Tuning a nanobody against an HTH LytTR-type domain

The starting design is a 120-residue nanobody modelled against an HTH LytTR-type domain-containing protein, where it lies across several strands, their connecting loops and the side of a helix. Every structure and every verdict on binding here comes from prediction, and none from measurement.

Target sequence: MESINLENNLKLSFEKLPHTIRLIISKTDEEWVCKKETLKKLFEFVNIDQAHVFRGRLQLIKIDDRITIQIKNENISTISAKTFKEVLNKLK

Starting nanobody: QWQLVESGGGLVQAGGSLRLSCTASGFSFKMEIVAWYRQTAGNEREWVAFINGYGSPLYAKSVKGRFTISRDNAKNTVYLQMNSLKPEDTAVYYCATTLEGGGYLSRFHWGQGTPVTVSS

The predicted pose of the binder on its target:
Amino acid sequence: MESINLENNLKLSFEKLPHTIRLIISKTDEEWVCKKETLKKLFEFVNIDQAHVFRGRLQLIKIDDRITIQIKNENISTISAKTFKEVLNKLK
Amino acid sequence: QWQLVESGGGLVQAGGSLRLSCTASGFSFKMEIVAWYRQTAGNEREWVAFINGYGSPLYAKSVKGRFTISRDNAKNTVYLQMNSLKPEDTAVYYCATTLEGGGYLSRFHWGQGTPVTVSS
């Protein structure tokens, strides 16, 4: 399971499933929210200059070279699109 | 058909203020995520600010504390209040939005831009 450390003891984790990737936001190893998506669609998201995936409690918004992570109505953290893409490449 | 229209640009002296508007007009469409970008000649567009559907904003470091993004959902409009303007804020400002009800992957739709000139 790949992960990216975020601010405020938050972590974005990527769990590989047979046909999807489960993206998990956790704080101090307690899962707060997750969403599933195919690896193909995650690669589409990261390669578009401005894009938005997920609509519910977890949202990812890509703006140029950065991905903003939102939970409900709050901006939680940002990560570089490069870092996100490097993790996706490990999950191929 | 819907359209996204920016307005409020113009010429202003350094230290001054401008308020930009971004309105989506068209039957049954609501803006969801709205971002402001700006572009100077010969350069790539630079992100400025965005606001999500719940009104939560985020700002680029270069404008934080000087610019305020807000939304009026009844008017399907997003505003960018630009205070303490500097000559380096001179650019064409673009509004971009996702639309409510989009699929799993929502692409941004762009307006045509509104020019802002800040003189010394």

Residues are numbered sequentially along each chain, not by an antibody scheme. CDR3 reaches the target's helix at K41 and F45 and pairs with the backbone of target H52. CDR1 meets target H52, R55 and I61, while CDR2 extends from target I61 and I63 to the loop around N73. The nanobody's framework joins in through Y37, W47 and W110, which together cover target Q50, I63 and D64. This design is the current lead at the outset, and each candidate is built from and compared with the lead of the moment.

The first candidate is S106->Y in CDR3. The serine makes the backbone hydrogen bond with target H52 and also hydrogen-bonds to target R55. The mutant is expected to be a weaker binder. It cannot be placed reliably on the target, perhaps because a ring is too bulky where the two backbones come so close.

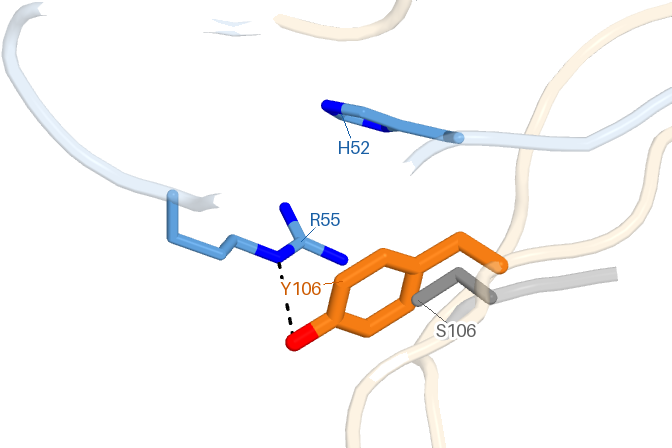
S106->Y beside target H52 and R55, with the old side chain in gray, the new one in orange and target residues in blue. These views use one predicted model apiece and draw its polar contacts as dashes; the text counts only contacts that most of the models share.

Next comes Y104->F + L105->F, also in CDR3, where the tyrosine rests on target E37 and K41 and the leucine on target F45. Predicted binding is essentially unchanged, and the lead stays. F104 keeps the tyrosine's partners and adds target V53 and F54, while F105 moves to target E44, I48 and V53. The packing seems rearranged without net benefit.

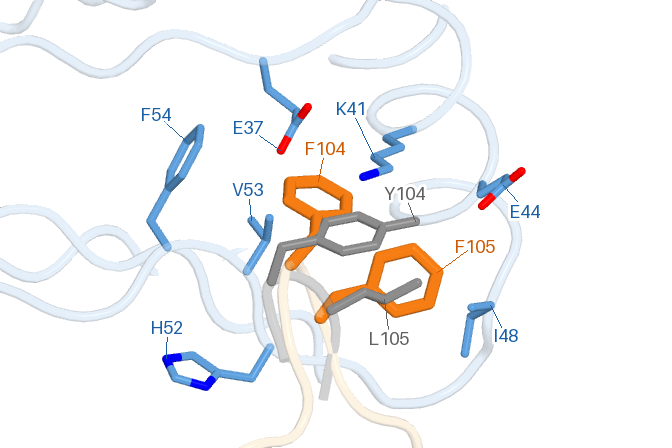
Y104->F + L105->F among target E37, K41, E44, I48, V53 and F54.

E100->P + G102->S alters two CDR3 residues that have no lasting contact with the target. This candidate is expected to bind about as well as the current lead and is not kept. P100 stays clear and S102 only grazes target R55, so any stiffening of the loop apparently buys little.

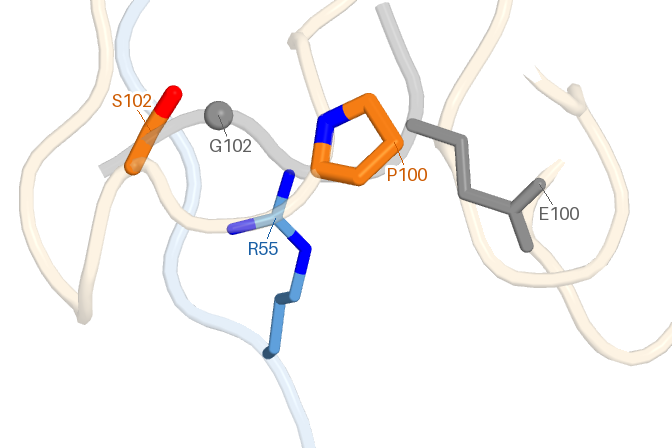
E100->P + G102->S, with target R55.

In E32->Y + F108->M, the CDR1 glutamate being replaced forms a salt bridge with target R55, and the CDR3 phenylalanine lies against target Q50. The prediction is a weaker binder, with no dependable bound arrangement. Losing the charge pair is a plausible cause, but the loss of the ring at 108 cannot be separated from it.

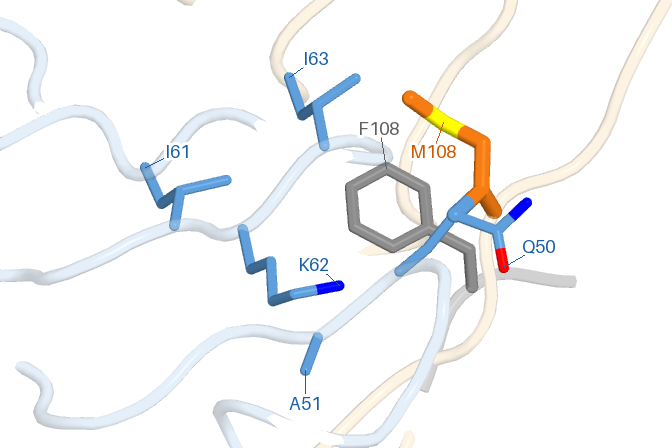
F108->M near target Q50, A51 and I63.

I33->S + Y54->D replaces a CDR1 isoleucine that sits on target H52 and I61 and a CDR2 tyrosine that leans on target K72 and N73. Expected binding is about the same, so the lead is unchanged. S33 only skims the isoleucine's partners, while D54 hydrogen-bonds to target N73. Nearby, nanobody N52 trades its hydrogen bond to target Q70 for contact with N73. Gains and losses may simply cancel.

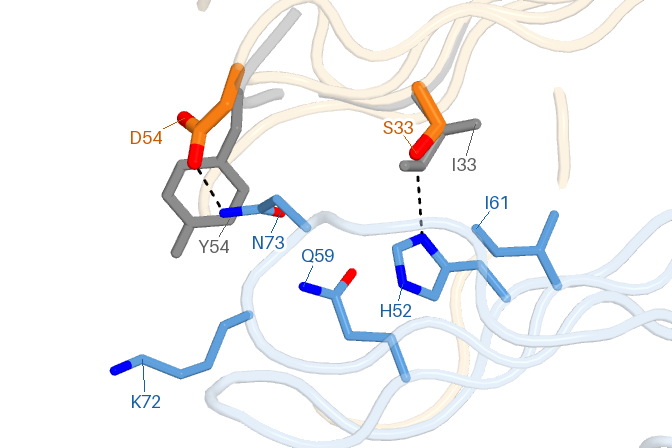
I33->S + Y54->D, with target H52, I61, K72 and N73.

Y54->S + S56->A takes the same tyrosine off target K72 and N73, and removes a CDR2 hydroxyl that bonds to the N73 backbone. The result is expected to be a much stronger binder and becomes the current lead. S54 now touches and hydrogen-bonds to target N73, and A56 brushes target N73 and N75. Farther away, nanobody E32 gains contact with target H52, Y37 a hydrogen bond to target D64, and Y104 a backbone bond with target F54. Smaller side chains here may let the whole nanobody settle better, though neither mutation can be credited alone.

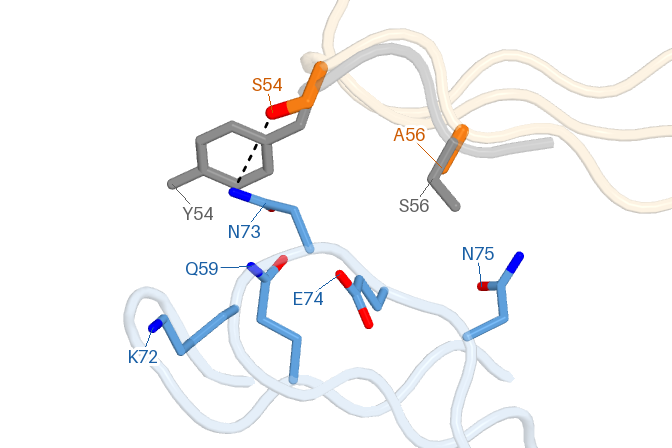
Y54->S + S56->A beside target K72, N73, E74 and N75.

N52->T changes a CDR2 asparagine that, in this lead, hydrogen-bonds to the backbone of target N73. A much weaker binder is predicted. The threonine makes only glancing contact with target I61 and Q70, and is probably too short to supply that bond. The disturbance extends to CDR3, where L105 loses target V53 and R107 loses a salt bridge with target E44.

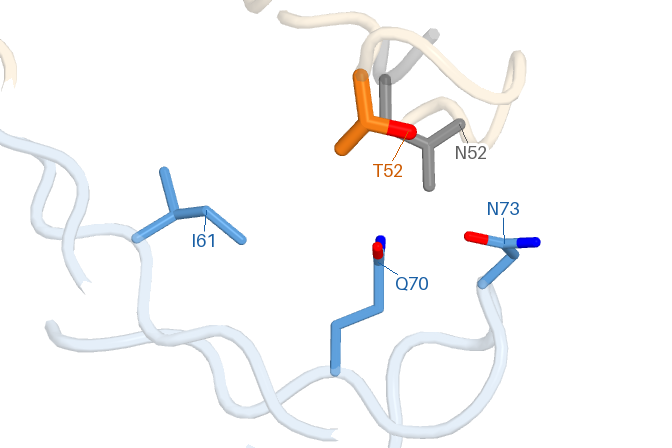
N52->T, with target I61, Q70 and N73.

L58->E + E100->D involves a CDR2 leucine in light contact with target T68, N75 and T78, and the CDR3 glutamate that stays off the target. The pair is expected to give a weaker binder. E58 rests against target N75, D100 still has no steady partner, and nanobody N52 picks up target Q70. These contacts do not explain the decline.

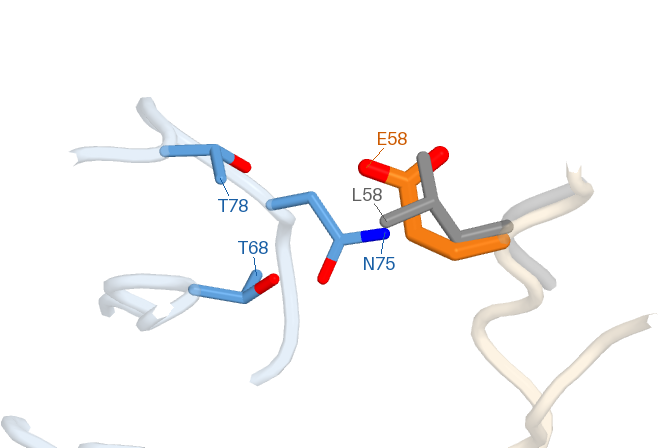
L58->E near target T68, N75 and T78.

With R107->W, the residue replaced is the CDR3 arginine that pairs with target E44 and lies along target I48. This is expected to be a far weaker binder, and no trustworthy complex emerges. Tryptophan offers plenty of hydrophobic surface but no charge to answer the glutamate, and its rigid ring may not fit where a flexible chain does.

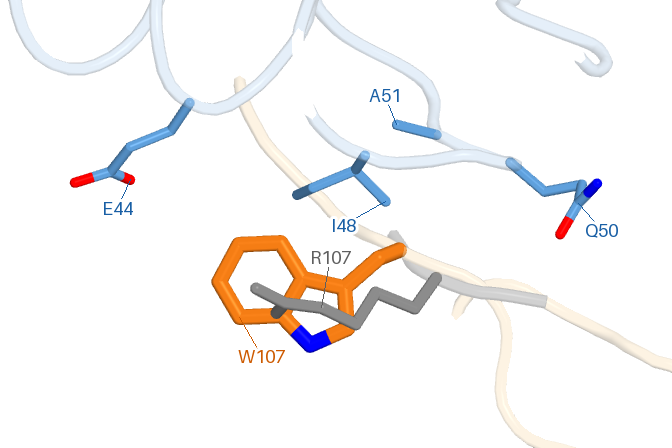
R107->W beside target E44, I48, Q50 and A51.

L58->E + Y104->W again replaces the loosely engaged CDR2 leucine. Its companion, Y104, by now contacts target E37, K41, V53 and F54, with hydrogen bonds to the backbones of K41 and F54. The candidate is predicted to be a much stronger binder and takes over as the current lead. W104 gives up the bond to K41 but keeps the same packing partners and the backbone pairing with F54. E58 hydrogen-bonds to target N75, and framework W47 reaches target R66. The larger indole may fill the space between helix and strand better. L58->E has appeared in both a loss and a gain, so its own contribution is unresolved.

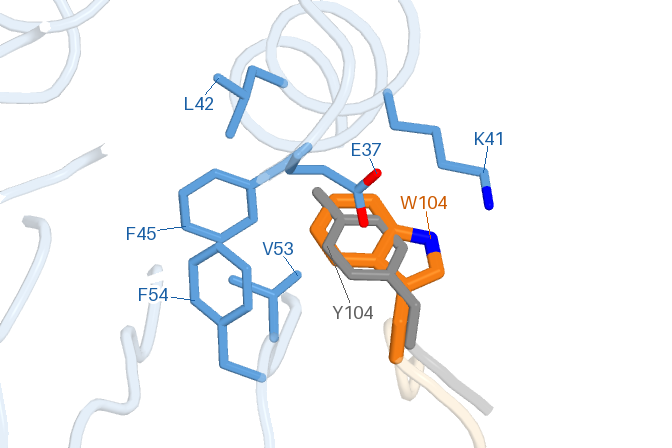
Y104->W among target E37, K41, F45, V53 and F54.

G103->Y + F108->L changes a CDR3 glycine that just brushes target R55 and the phenylalanine now seated on target Q50, A51 and I63. The expected result is a much weaker binder, whose position on the target is uncertain. Tyrosine may crowd the loop or restrict its shape, and leucine may underfill the phenylalanine's site. Either could be responsible.

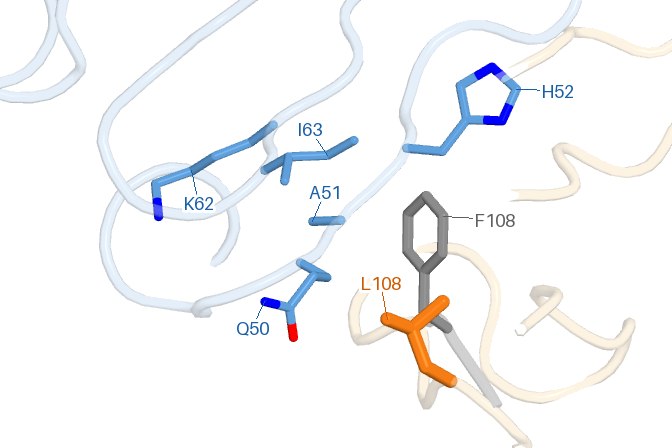
F108->L near target Q50, A51, H52 and I63.

E32->S + R107->V swaps two charged residues: E32 touches target H52 and pairs with target R55, and R107 pairs with target E44. This candidate is expected to be a much weaker binder. S32 has no stable partner, and V107 contacts only target I48. Both salt bridges are gone, which suggests that charge matching matters here without showing which bridge matters more.

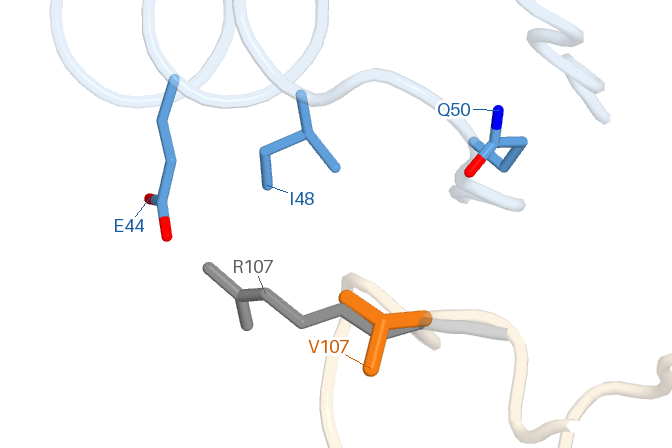
R107->V, with target E44, I48 and Q50.

L105->F is now tried alone, at a leucine nestled among target E44, F45, I48, A51 and V53. The prediction is a much weaker binder. The ring keeps I48, A51 and V53 but leaves the two helix residues, while nanobody W104 loses its packing against target F54 and R107 its bridge to target E44. The same mutation made no net difference alongside Y104->F in the starting design, so the cost seems to depend on context. With tryptophan next door, there may be less room to adjust.

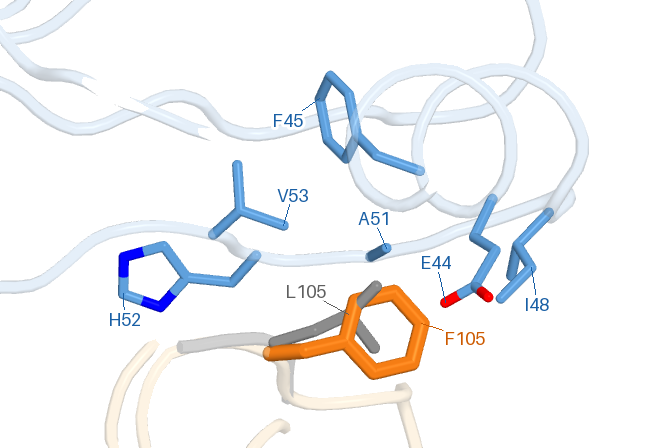
L105->F among target E44, F45, I48, A51 and V53.

V34->T puts a hydroxyl in place of a methyl group at a CDR1 position with no persistent target contact. It is expected to give a stronger binder and is carried forward as the current lead. T34 has no steady contact either, so the interface offers no explanation. An indirect effect on how CDR1 is supported is possible.

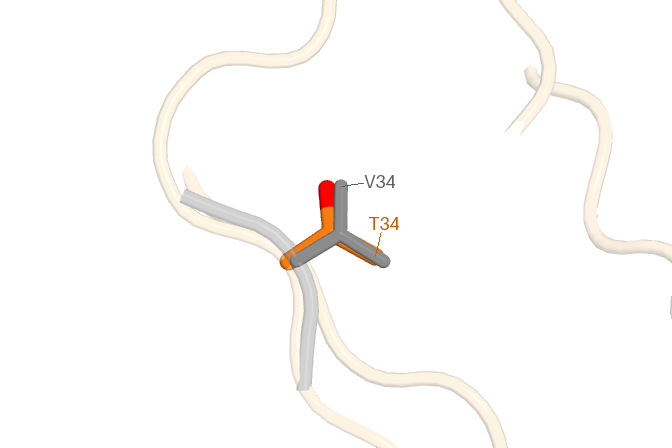
V34->T, with no target residue close enough to be drawn.

L105->Y returns to the leucine lodged among target E44, F45, I48, A51 and V53. A far weaker binder is expected. The tyrosine retains only I48 and V53, and nanobody W104 gains contact with target F45 while losing its backbone bond to target F54. As with phenylalanine, a ring beside W104 appears to push this stretch of CDR3 out of place.

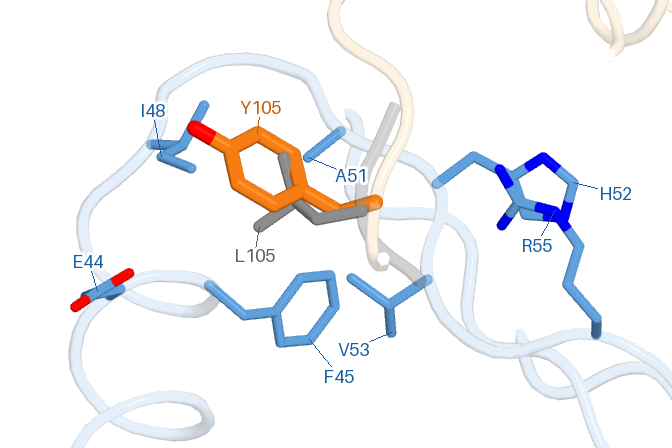
L105->Y among target E44, F45, I48, A51 and V53.

F50->H + G103->D replaces the CDR2 phenylalanine that covers target I61, I63 and T68, along with the glycine near target R55. The candidate is expected to be a weaker binder. H50 makes only faint contact with target I63 and T68, and D103 merely grazes R55 without forming a salt bridge. A smaller, polar ring probably suits the isoleucines less well, although losing the glycine may also cost something.

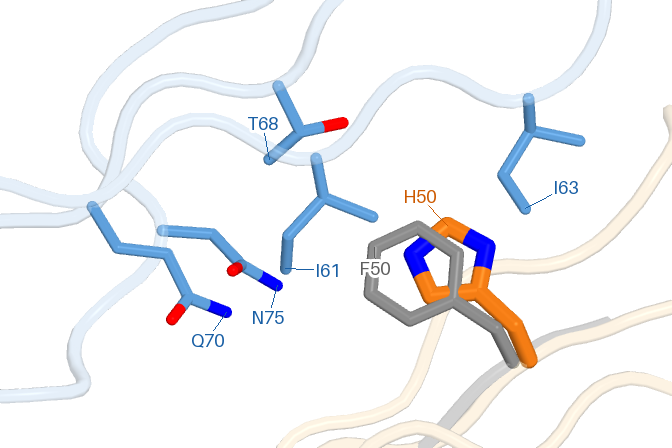
F50->H over target I61, I63 and T68.

The best design overall carries V34->T + Y54->S + S56->A + L58->E + Y104->W. It is expected to be a much stronger binder than the starting nanobody, and its interface is modelled with confidence.

Final nanobody: QWQLVESGGGLVQAGGSLRLSCTASGFSFKMEITAWYRQTAGNEREWVAFINGSGAPEYAKSVKGRFTISRDNAKNTVYLQMNSLKPEDTAVYYCATTLEGGGWLSRFHWGQGTPVTVSS

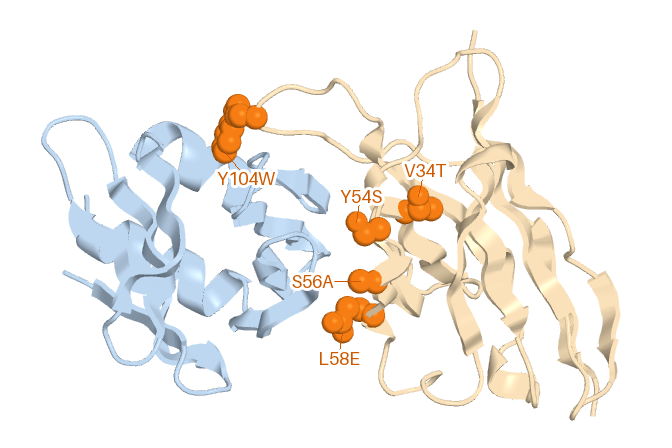
The whole final complex, with the target in pale blue, the nanobody in pale orange and the side chains that differ from the start as orange spheres.

Against this target, the predictions favor a CDR3 that pairs its backbone with target F54 and H52 through positions 104 and 106. They prefer a large aromatic at 104, leucine at 105 to fit between helix and strand, and a small serine at 106. Two charge pairs flank this segment, nanobody E32 with target R55 and nanobody R107 with target E44. The hydrophobic patch around target I61 and I63 is covered by nanobody I33, W47, F50 and F108, while framework Y37 hydrogen-bonds to target Q50 and D64. Near target N73 and N75, the favored CDR2 combines asparagine at 52, small residues at 54 and 56 and, less certainly, glutamate at 58. Threonine is preferred to valine at 34, away from the contact surface.

The clearest things to avoid are aromatic rings at 106 or 107, a ring at 105 next to W104, and shortening N52 to threonine. Replacing E32, F50, G103 or F108 also goes with weaker predicted binding, though that evidence comes only from paired mutations.